The surface that this binder covered was largely hydrophobic, with a few positive charges along its edge. It was formed by the N-terminal tail, two helices and a little neighboring strand and loop of the target, a Fur family peroxide stress response regulator from Fictibacillus.

Here is the target: MRITPQRVLILKTIISMNRHLTAEEIHRELPSFITLATVYNNLKYFAELKLINELSFGSSCSKYELANSRHYHVICESCQRIADFNYPLLNEVEYAAAQVAHFKVNRHTLEFYGLCQECSRKNNE

And here is the starting minibinder, 66 residues long: QPPPTFPEFLKEMLQMMGDDVSDDDRVKIFHAAIKVYEDEIGPVPAKYYFLTDDEIKAFINELLAQ

Here is the predicted structure of the unmutated complex.
Amino acid sequence: MRITPQRVLILKTIISMNRHLTAEEIHRELPSFITLATVYNNLKYFAELKLINELSFGSSCSKYELANSRHYHVICESCQRIADFNYPLLNEVEYAAAQVAHFKVNRHTLEFYGLCQECSRKNNE
Amino acid sequence: QPPPTFPEFLKEMLQMMGDDVSDDDRVKIFHAAIKVYEDEIGPVPAKYYFLTDDEIKAFINELLAQ
């Protein structure tokens, strides 16, 4: 693989912004000569390398984050906002699954779905 | 041409990113570079896995000063 300026700039943007970003949000922060198609191609590449997480959670529009440390996620079903839930990883549950299933377990995910504060407020109005 | 060494690969990445990258972000880039290097080129020498964040920052400063 060769390091290219486009690839490096995309990775820099993801690292520097350190939040959940759509491809369009990432593209907006890059020089105009970098196309949205190039952004998508590099996001797929980085996700395959497990440098970033692709977060869809049933949305038609994926968001991306750096795969720095494992977090749980809370998703607003109305506006599709994603919040990090930085609760201690449920390693004891992961271990139990490994013992019951007789697997070497490498990872798990856990997602919670509901309404963010803003969307919950709108429902009450 | 022989593939770059890990330090050469990392230096090239950091130079392309410019001088406006914080030391904490440089640590993140270091770990990303390990993953990319191992996937695309080959094994990274074991000594780089033992570095603390402060040692990584010092290594990068030395590398960029060359």

The binder's first helix lay against the target's I3, V8, L11 and K12, while its second reached I15, Y45, L49, L51 and L66. Nothing here was measured: the complexes were predicted, and each effect on binding was judged from a computed assessment of the interface. Every variant was made from, and compared with, the best design up to that point, which we'll call the parent.

## Variant 1: position 17

Let's begin in the binder's first helix, with M to Q at position 17. The methionine lay against the target's V8, L11 and K12, and its backbone hydrogen-bonded to K12. Predicted affinity was far lower, and the binder could no longer be placed reliably. Glutamine is about as long as methionine, so the likely trouble was a polar amide on a greasy patch.

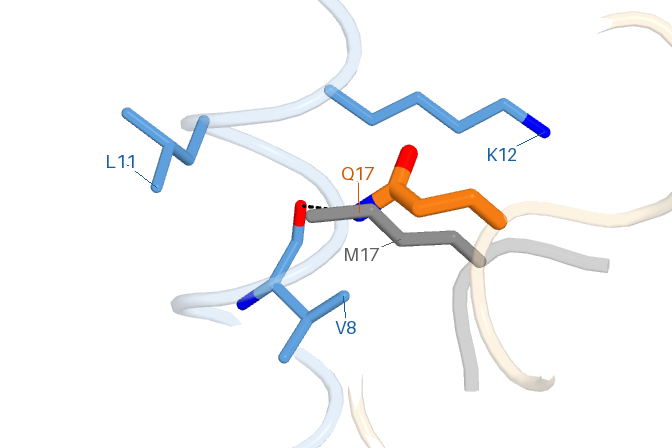
M to Q at binder position 17, with the old side chain in gray, the new one in orange, and target residues V8, L11 and K12 in blue. These views use one predicted model apiece and draw its polar contacts as dashes; the description keeps to bonds found in a majority of the models.

## Variant 2: position 35

In the second helix, K to W at position 35 replaced a lysine that touched the target's L51 and hydrogen-bonded to the backbone of its K50. Computed binding went down sharply, and no trustworthy complex emerged. A rigid indole probably could not follow the lysine's flexible path to that backbone.

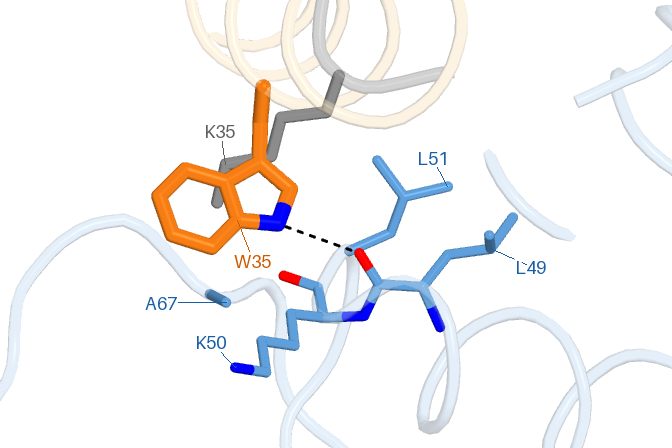
K to W at binder position 35, near target residues L49, K50, L51 and A67.

## Variant 3: position 16

Next came M to L at position 16, where methionine rested on the target's I3 and V8. Predicted affinity was about the same, and the parent stayed. Leucine kept V8 and traded I3 for P5, apparently an even exchange. Elsewhere, the binder's E40 lost its hydrogen bond to the backbone of the target's M1.

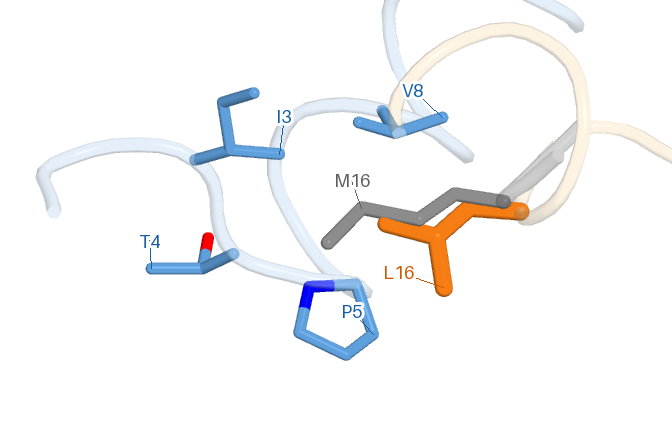
M to L at binder position 16, with target residues I3, T4, P5 and V8.

## Variant 4: position 16

What about M to I at position 16, replacing the same methionine over the target's I3 and V8? The modelled interface improved, and this became the parent. Isoleucine touched the target's P5, V8 and L9. The binder's E40 lost the same hydrogen bond as it had with leucine, so the difference probably came from shape: branching close to the backbone seemed to let isoleucine reach L9.

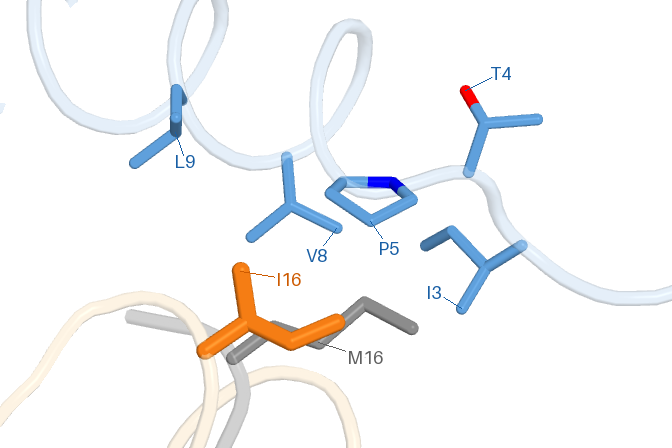
M to I at binder position 16, with target residues I3, P5, V8 and L9.

## Variant 5: positions 17 and 32

Here M to Q at position 17 came with A to F at position 32. The methionine sat on the target's V8 and K12, and the alanine just grazed its L11 and L51. The pair made a far poorer predicted binder, with no dependable placement. The glutamine had done as much alone, so we cannot judge the phenylalanine.

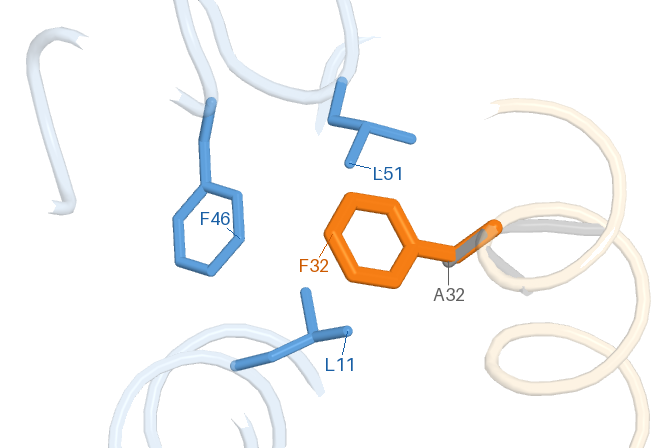
A to F at binder position 32, laid onto the parent's pose beside target residues L11, F46 and L51.

## Variant 6: position 1

Q to Y at position 1 altered the binder's first residue, which had no lasting contact with the target. Computed binding was essentially unchanged, and the change was not kept. Tyrosine found no steady partner either, presumably because this end of the chain lay outside the interface.

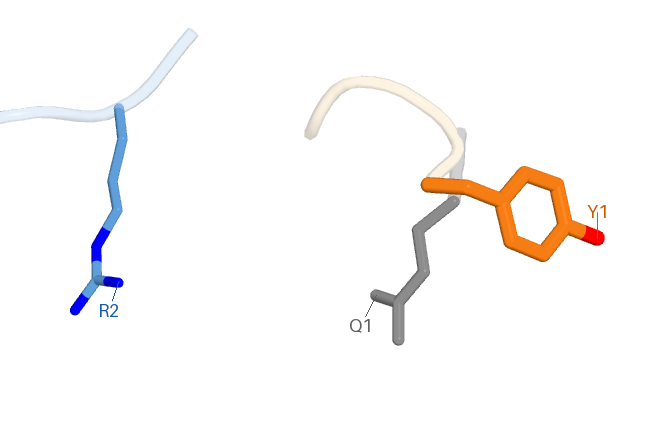
Q to Y at binder position 1, with the target's R2.

## Variant 7: position 16

With I to Y at position 16, an aromatic ring replaced the isoleucine lying on the target's P5, V8 and L9. Predicted affinity was lower. Tyrosine touched I3, P5 and V8 but missed L9. Methionine and leucine had missed it too, which supported the idea that isoleucine's shape suited this spot more than extra bulk did.

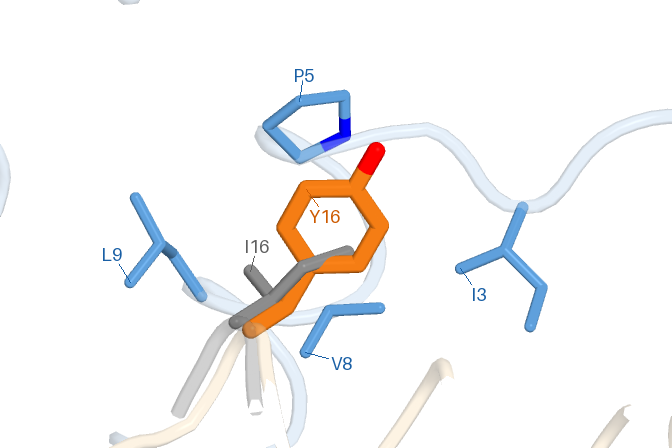
I to Y at binder position 16, among target residues I3, P5, V8 and L9.

## Variant 8: position 9

F to I at position 9 exchanged a ring that leaned on the target's I3 for a branched chain. The modelled interface neither improved nor deteriorated, so phenylalanine stayed. Isoleucine only brushed I3, suggesting that the ring's contact was dispensable. Meanwhile, the binder's E40 regained its hydrogen bond to the target's M1 backbone and lost a salt bridge it had made with R7 in the parent.

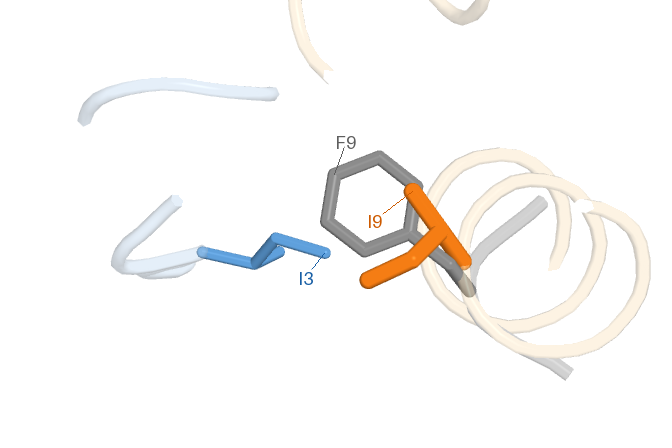
F to I at binder position 9, beside the target's I3.

## Variant 9: position 12

One helical turn along, E to L at position 12 replaced a glutamate that also lay against the target's I3. This was predicted to destabilize the complex greatly, leaving the binder's position uncertain. That contact alone doesn't explain the result, since leucine would ordinarily suit an isoleucine neighbor.

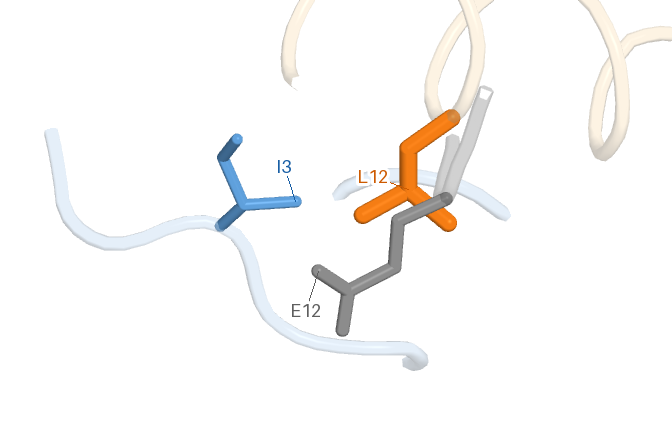
E to L at binder position 12, beside the target's I3.

## Variant 10: positions 35 and 40

This variant combined K to I at position 35 with E to R at position 40. The lysine had engaged the target's K50 backbone and L51, while the glutamate made a salt bridge to its R7 and a hydrogen bond to its Y45. Computed binding went down. The binder shifted, with isoleucine meeting the target's A67, N68 and S69, and arginine hardly reaching M1 and L49. Losing the polar links at both positions plausibly mattered, though we cannot divide the blame.

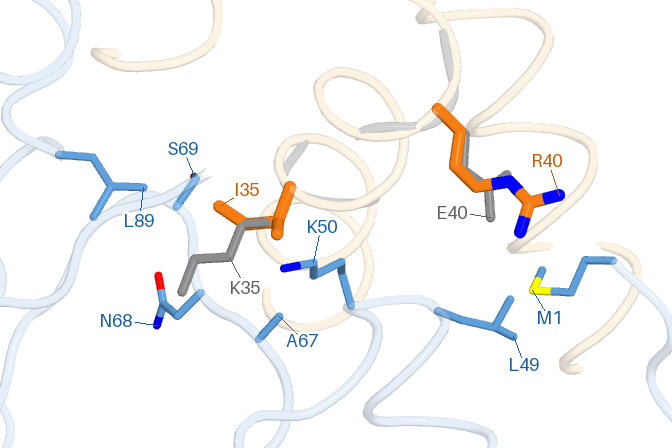
K to I at position 35 and E to R at position 40, with the old binder laid onto the new pose near target residues M1, L49, K50, A67, N68 and S69.

## Variant 11: position 17

M to E at position 17 put a carboxylate where methionine had covered the target's V8 and K12. The result was a much poorer predicted binder that could not be positioned with any certainty. As with glutamine, a polar group seemed unwelcome here, even with the target's K12 nearby as a possible charge partner.

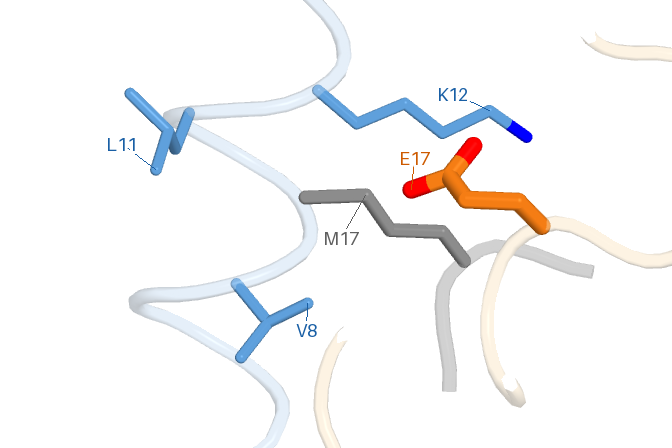
M to E at binder position 17, laid onto the parent's pose with target residues V8, L11 and K12.

## Variant 12: positions 20 and 40

Now take D to W at position 20, in the binder's connecting loop, together with E to W at position 40. The aspartate had paired with the target's K12, and the glutamate with its R7 and Y45. The modelled interface deteriorated severely, and no credible arrangement remained. Tryptophan cannot replace either salt bridge, a likely cause, although neither change was tested alone.

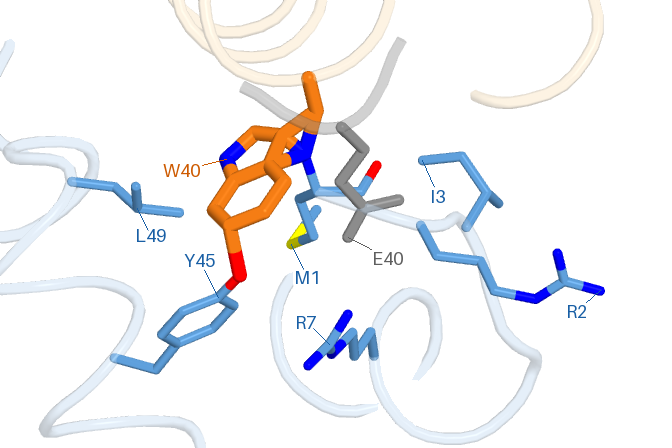
E to W at binder position 40, with target residues M1, R2, I3, R7, Y45 and L49.

## Variant 13: positions 32 and 40

A to L at position 32 was paired with E to S at position 40. The alanine had skimmed the target's L11 and L51, and the glutamate had held its R7 and Y45. Predicted affinity came out lower. Leucine settled against L11 and L51, and serine hydrogen-bonded to the target's M1 backbone. But the binder moved: its K35 let go of the target's K50, and its D39 lost the target's Y45 and L49. Either added bulk or the missing glutamate could have caused that shift.

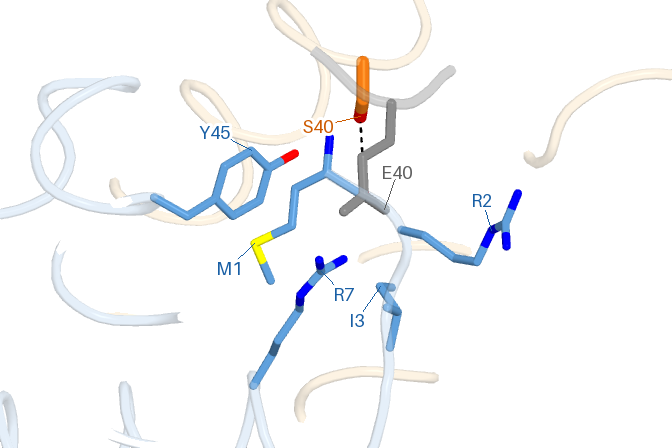
E to S at binder position 40, with target residues M1, R2, I3, R7 and Y45.

## Variant 14: position 39

D to K at position 39 reversed the charge of a residue that hydrogen-bonded to the target's Y45 and touched its L49. The change was predicted to stabilize the complex, and it was carried forward. Lysine kept L49 without the hydrogen bond, and the binder's A32 closed in on the target's L51. Perhaps lysine's long carbon chain covered L49 while its charged tip stayed in water.

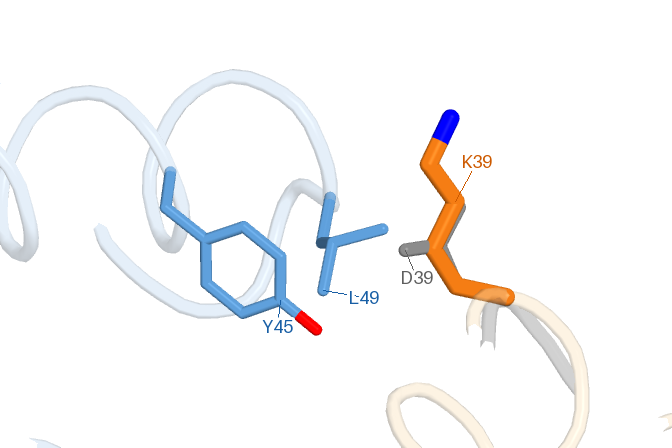
D to K at binder position 39, beside target residues Y45 and L49.

## Variant 15: position 39

K to L at position 39 then swapped that lysine, resting on the target's L49, for a pure hydrocarbon. Computed binding went down a long way. Leucine still touched L49, and the binder's E12 picked up the target's I3, but the binder's M17 and A32 lost their packing against L11 and L51, respectively. Contact with L49 was apparently not enough, and the cost may have arisen elsewhere in the interface.

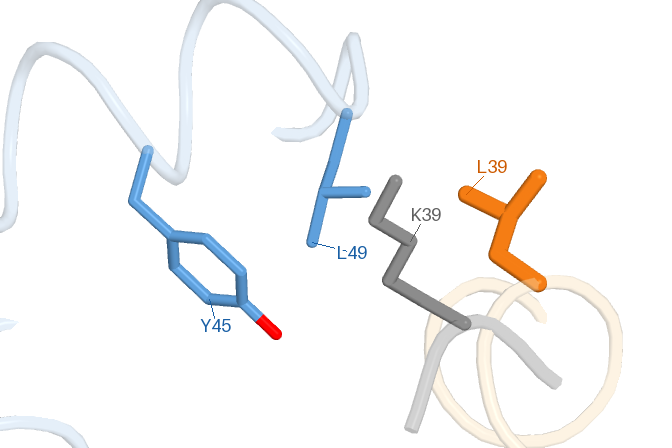
K to L at binder position 39, beside target residues Y45 and L49.

## Variant 16: position 39

K to V at position 39 put a short, branched side chain in place of the same lysine on the target's L49. This was a poorer predicted binder than the parent. Valine also reached L49, and the binder's E40 gained contact with the target's M1. Every residue tried here touched L49, so that contact cannot explain their order; lysine's charge or flexibility might.

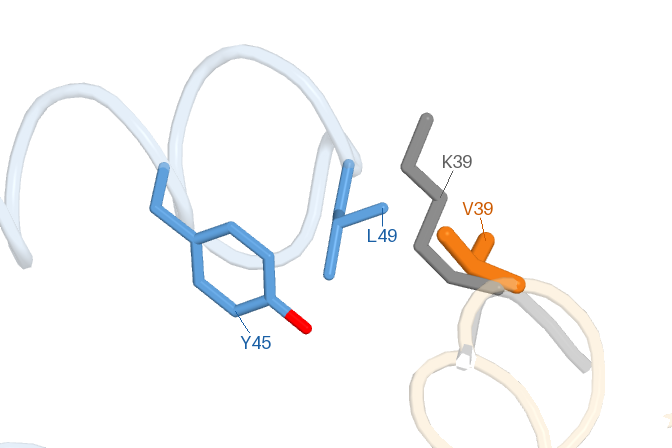
K to V at binder position 39, beside target residues Y45 and L49.

## Variant 17: position 40

E to Q at position 40 neutralized a glutamate that, in this parent, lay against the target's Y45 and hydrogen-bonded to it. The modelled interface deteriorated. Yet glutamine hydrogen-bonded to both R7 and Y45 of the target and touched its M1. Since the two side chains are nearly the same shape, the negative charge probably mattered, sitting as it did near R7.

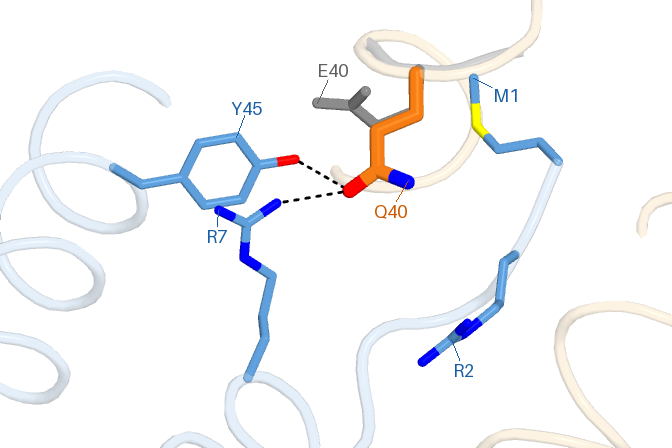
E to Q at binder position 40, with target residues M1, R2, R7 and Y45.

## Variant 18: positions 9 and 36

F to I at position 9 returned, this time with V to M at position 36. The phenylalanine had rested on the target's I3, and the valine had made only glancing contact with its I3, Y45, L49 and L51. Predicted affinity was higher, and both changes entered the parent. Isoleucine now touched the target's M1, while methionine nestled among I3, R7, Y45 and F46. The binder's M13 gained the target's V8, although its K35 lost the hydrogen bond to K50. Methionine's longer reach is a tempting explanation, since the isoleucine had been neutral in an earlier parent, but methionine was never tried alone.

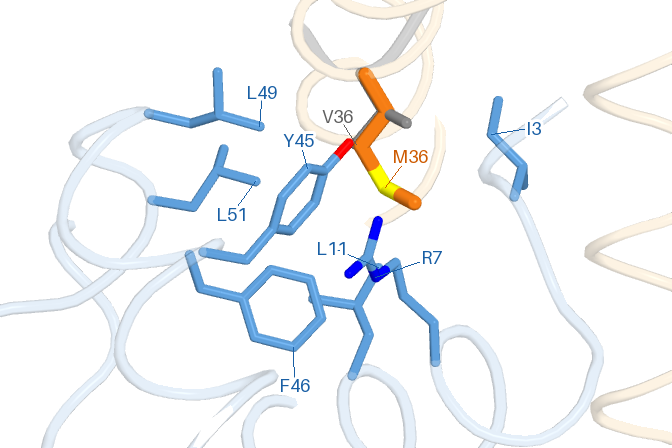
V to M at binder position 36, among target residues I3, R7, L11, Y45, F46, L49 and L51.

## Variant 19: positions 28 and 40

K to V at position 28 came with E to R at position 40. The lysine had stretched across the target's I15 and L66, while the glutamate touched its R2 and I3 and hydrogen-bonded to Y45. Computed binding went down steeply, with no reliable model of the complex. Valine may have been too short, and arginine may have been repelled by the target's R2 and R7, but this pair cannot separate the two.

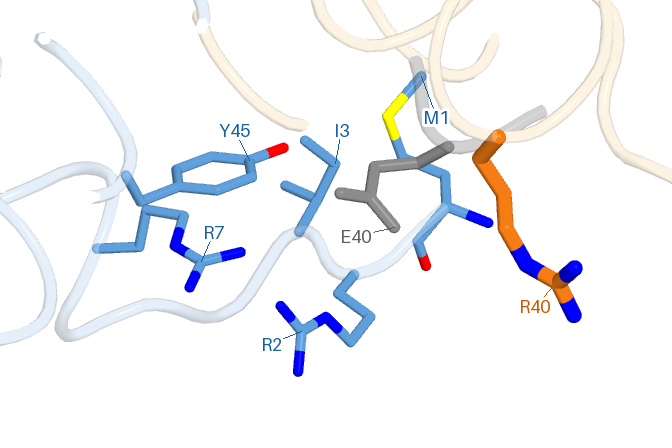
E to R at binder position 40, with target residues M1, R2, I3, R7 and Y45.

## What this target wants

The best design overall was variant 18: QPPPTFPEILKEMLQIMGDDVSDDDRVKIFHAAIKMYEKEIGPVPAKYYFLTDDEIKAFINELLAQ

It carried F to I at position 9, M to I at position 16, V to M at position 36 and D to K at position 39. Its predicted affinity was far higher than the starting design's, and its interface was modelled with confidence.

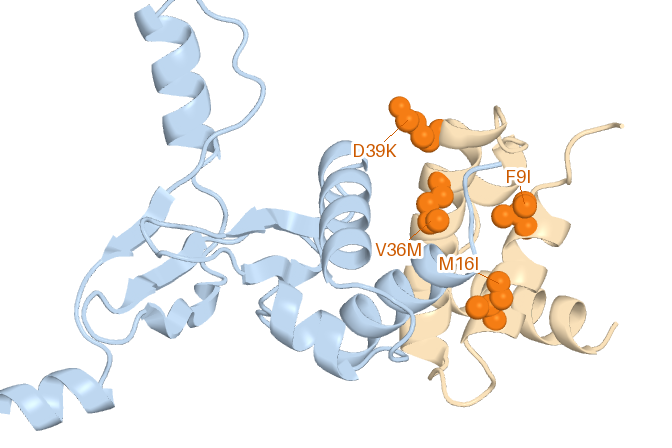
The whole final complex, with the target in pale blue, the binder in pale orange, and side chains that differ from the start as orange spheres.

So what should you take away? Along the binder's first helix, the predictions favored nonpolar side chains of the right shape: isoleucine at 16 over the target's P5, V8 and L9, and methionine at 17 over its V8, L11 and K12. In the second helix, they favored methionine at 36 reaching the target's Y45 and F46, at least alongside isoleucine at 9.

Around that core, they favored particular charges: glutamate at 12, lysine at 39 over the target's L49, and glutamate at 40 near its R7 and Y45. The binder's K35 also seemed worth keeping, as did D20, K28 and A32, though those three were only changed in pairs. The predictions went against polar side chains at 17, tyrosine at 16, tryptophan at 35, the hydrophobic replacements tried at 12 and 39, and every variant that gave up the negative charge at 40.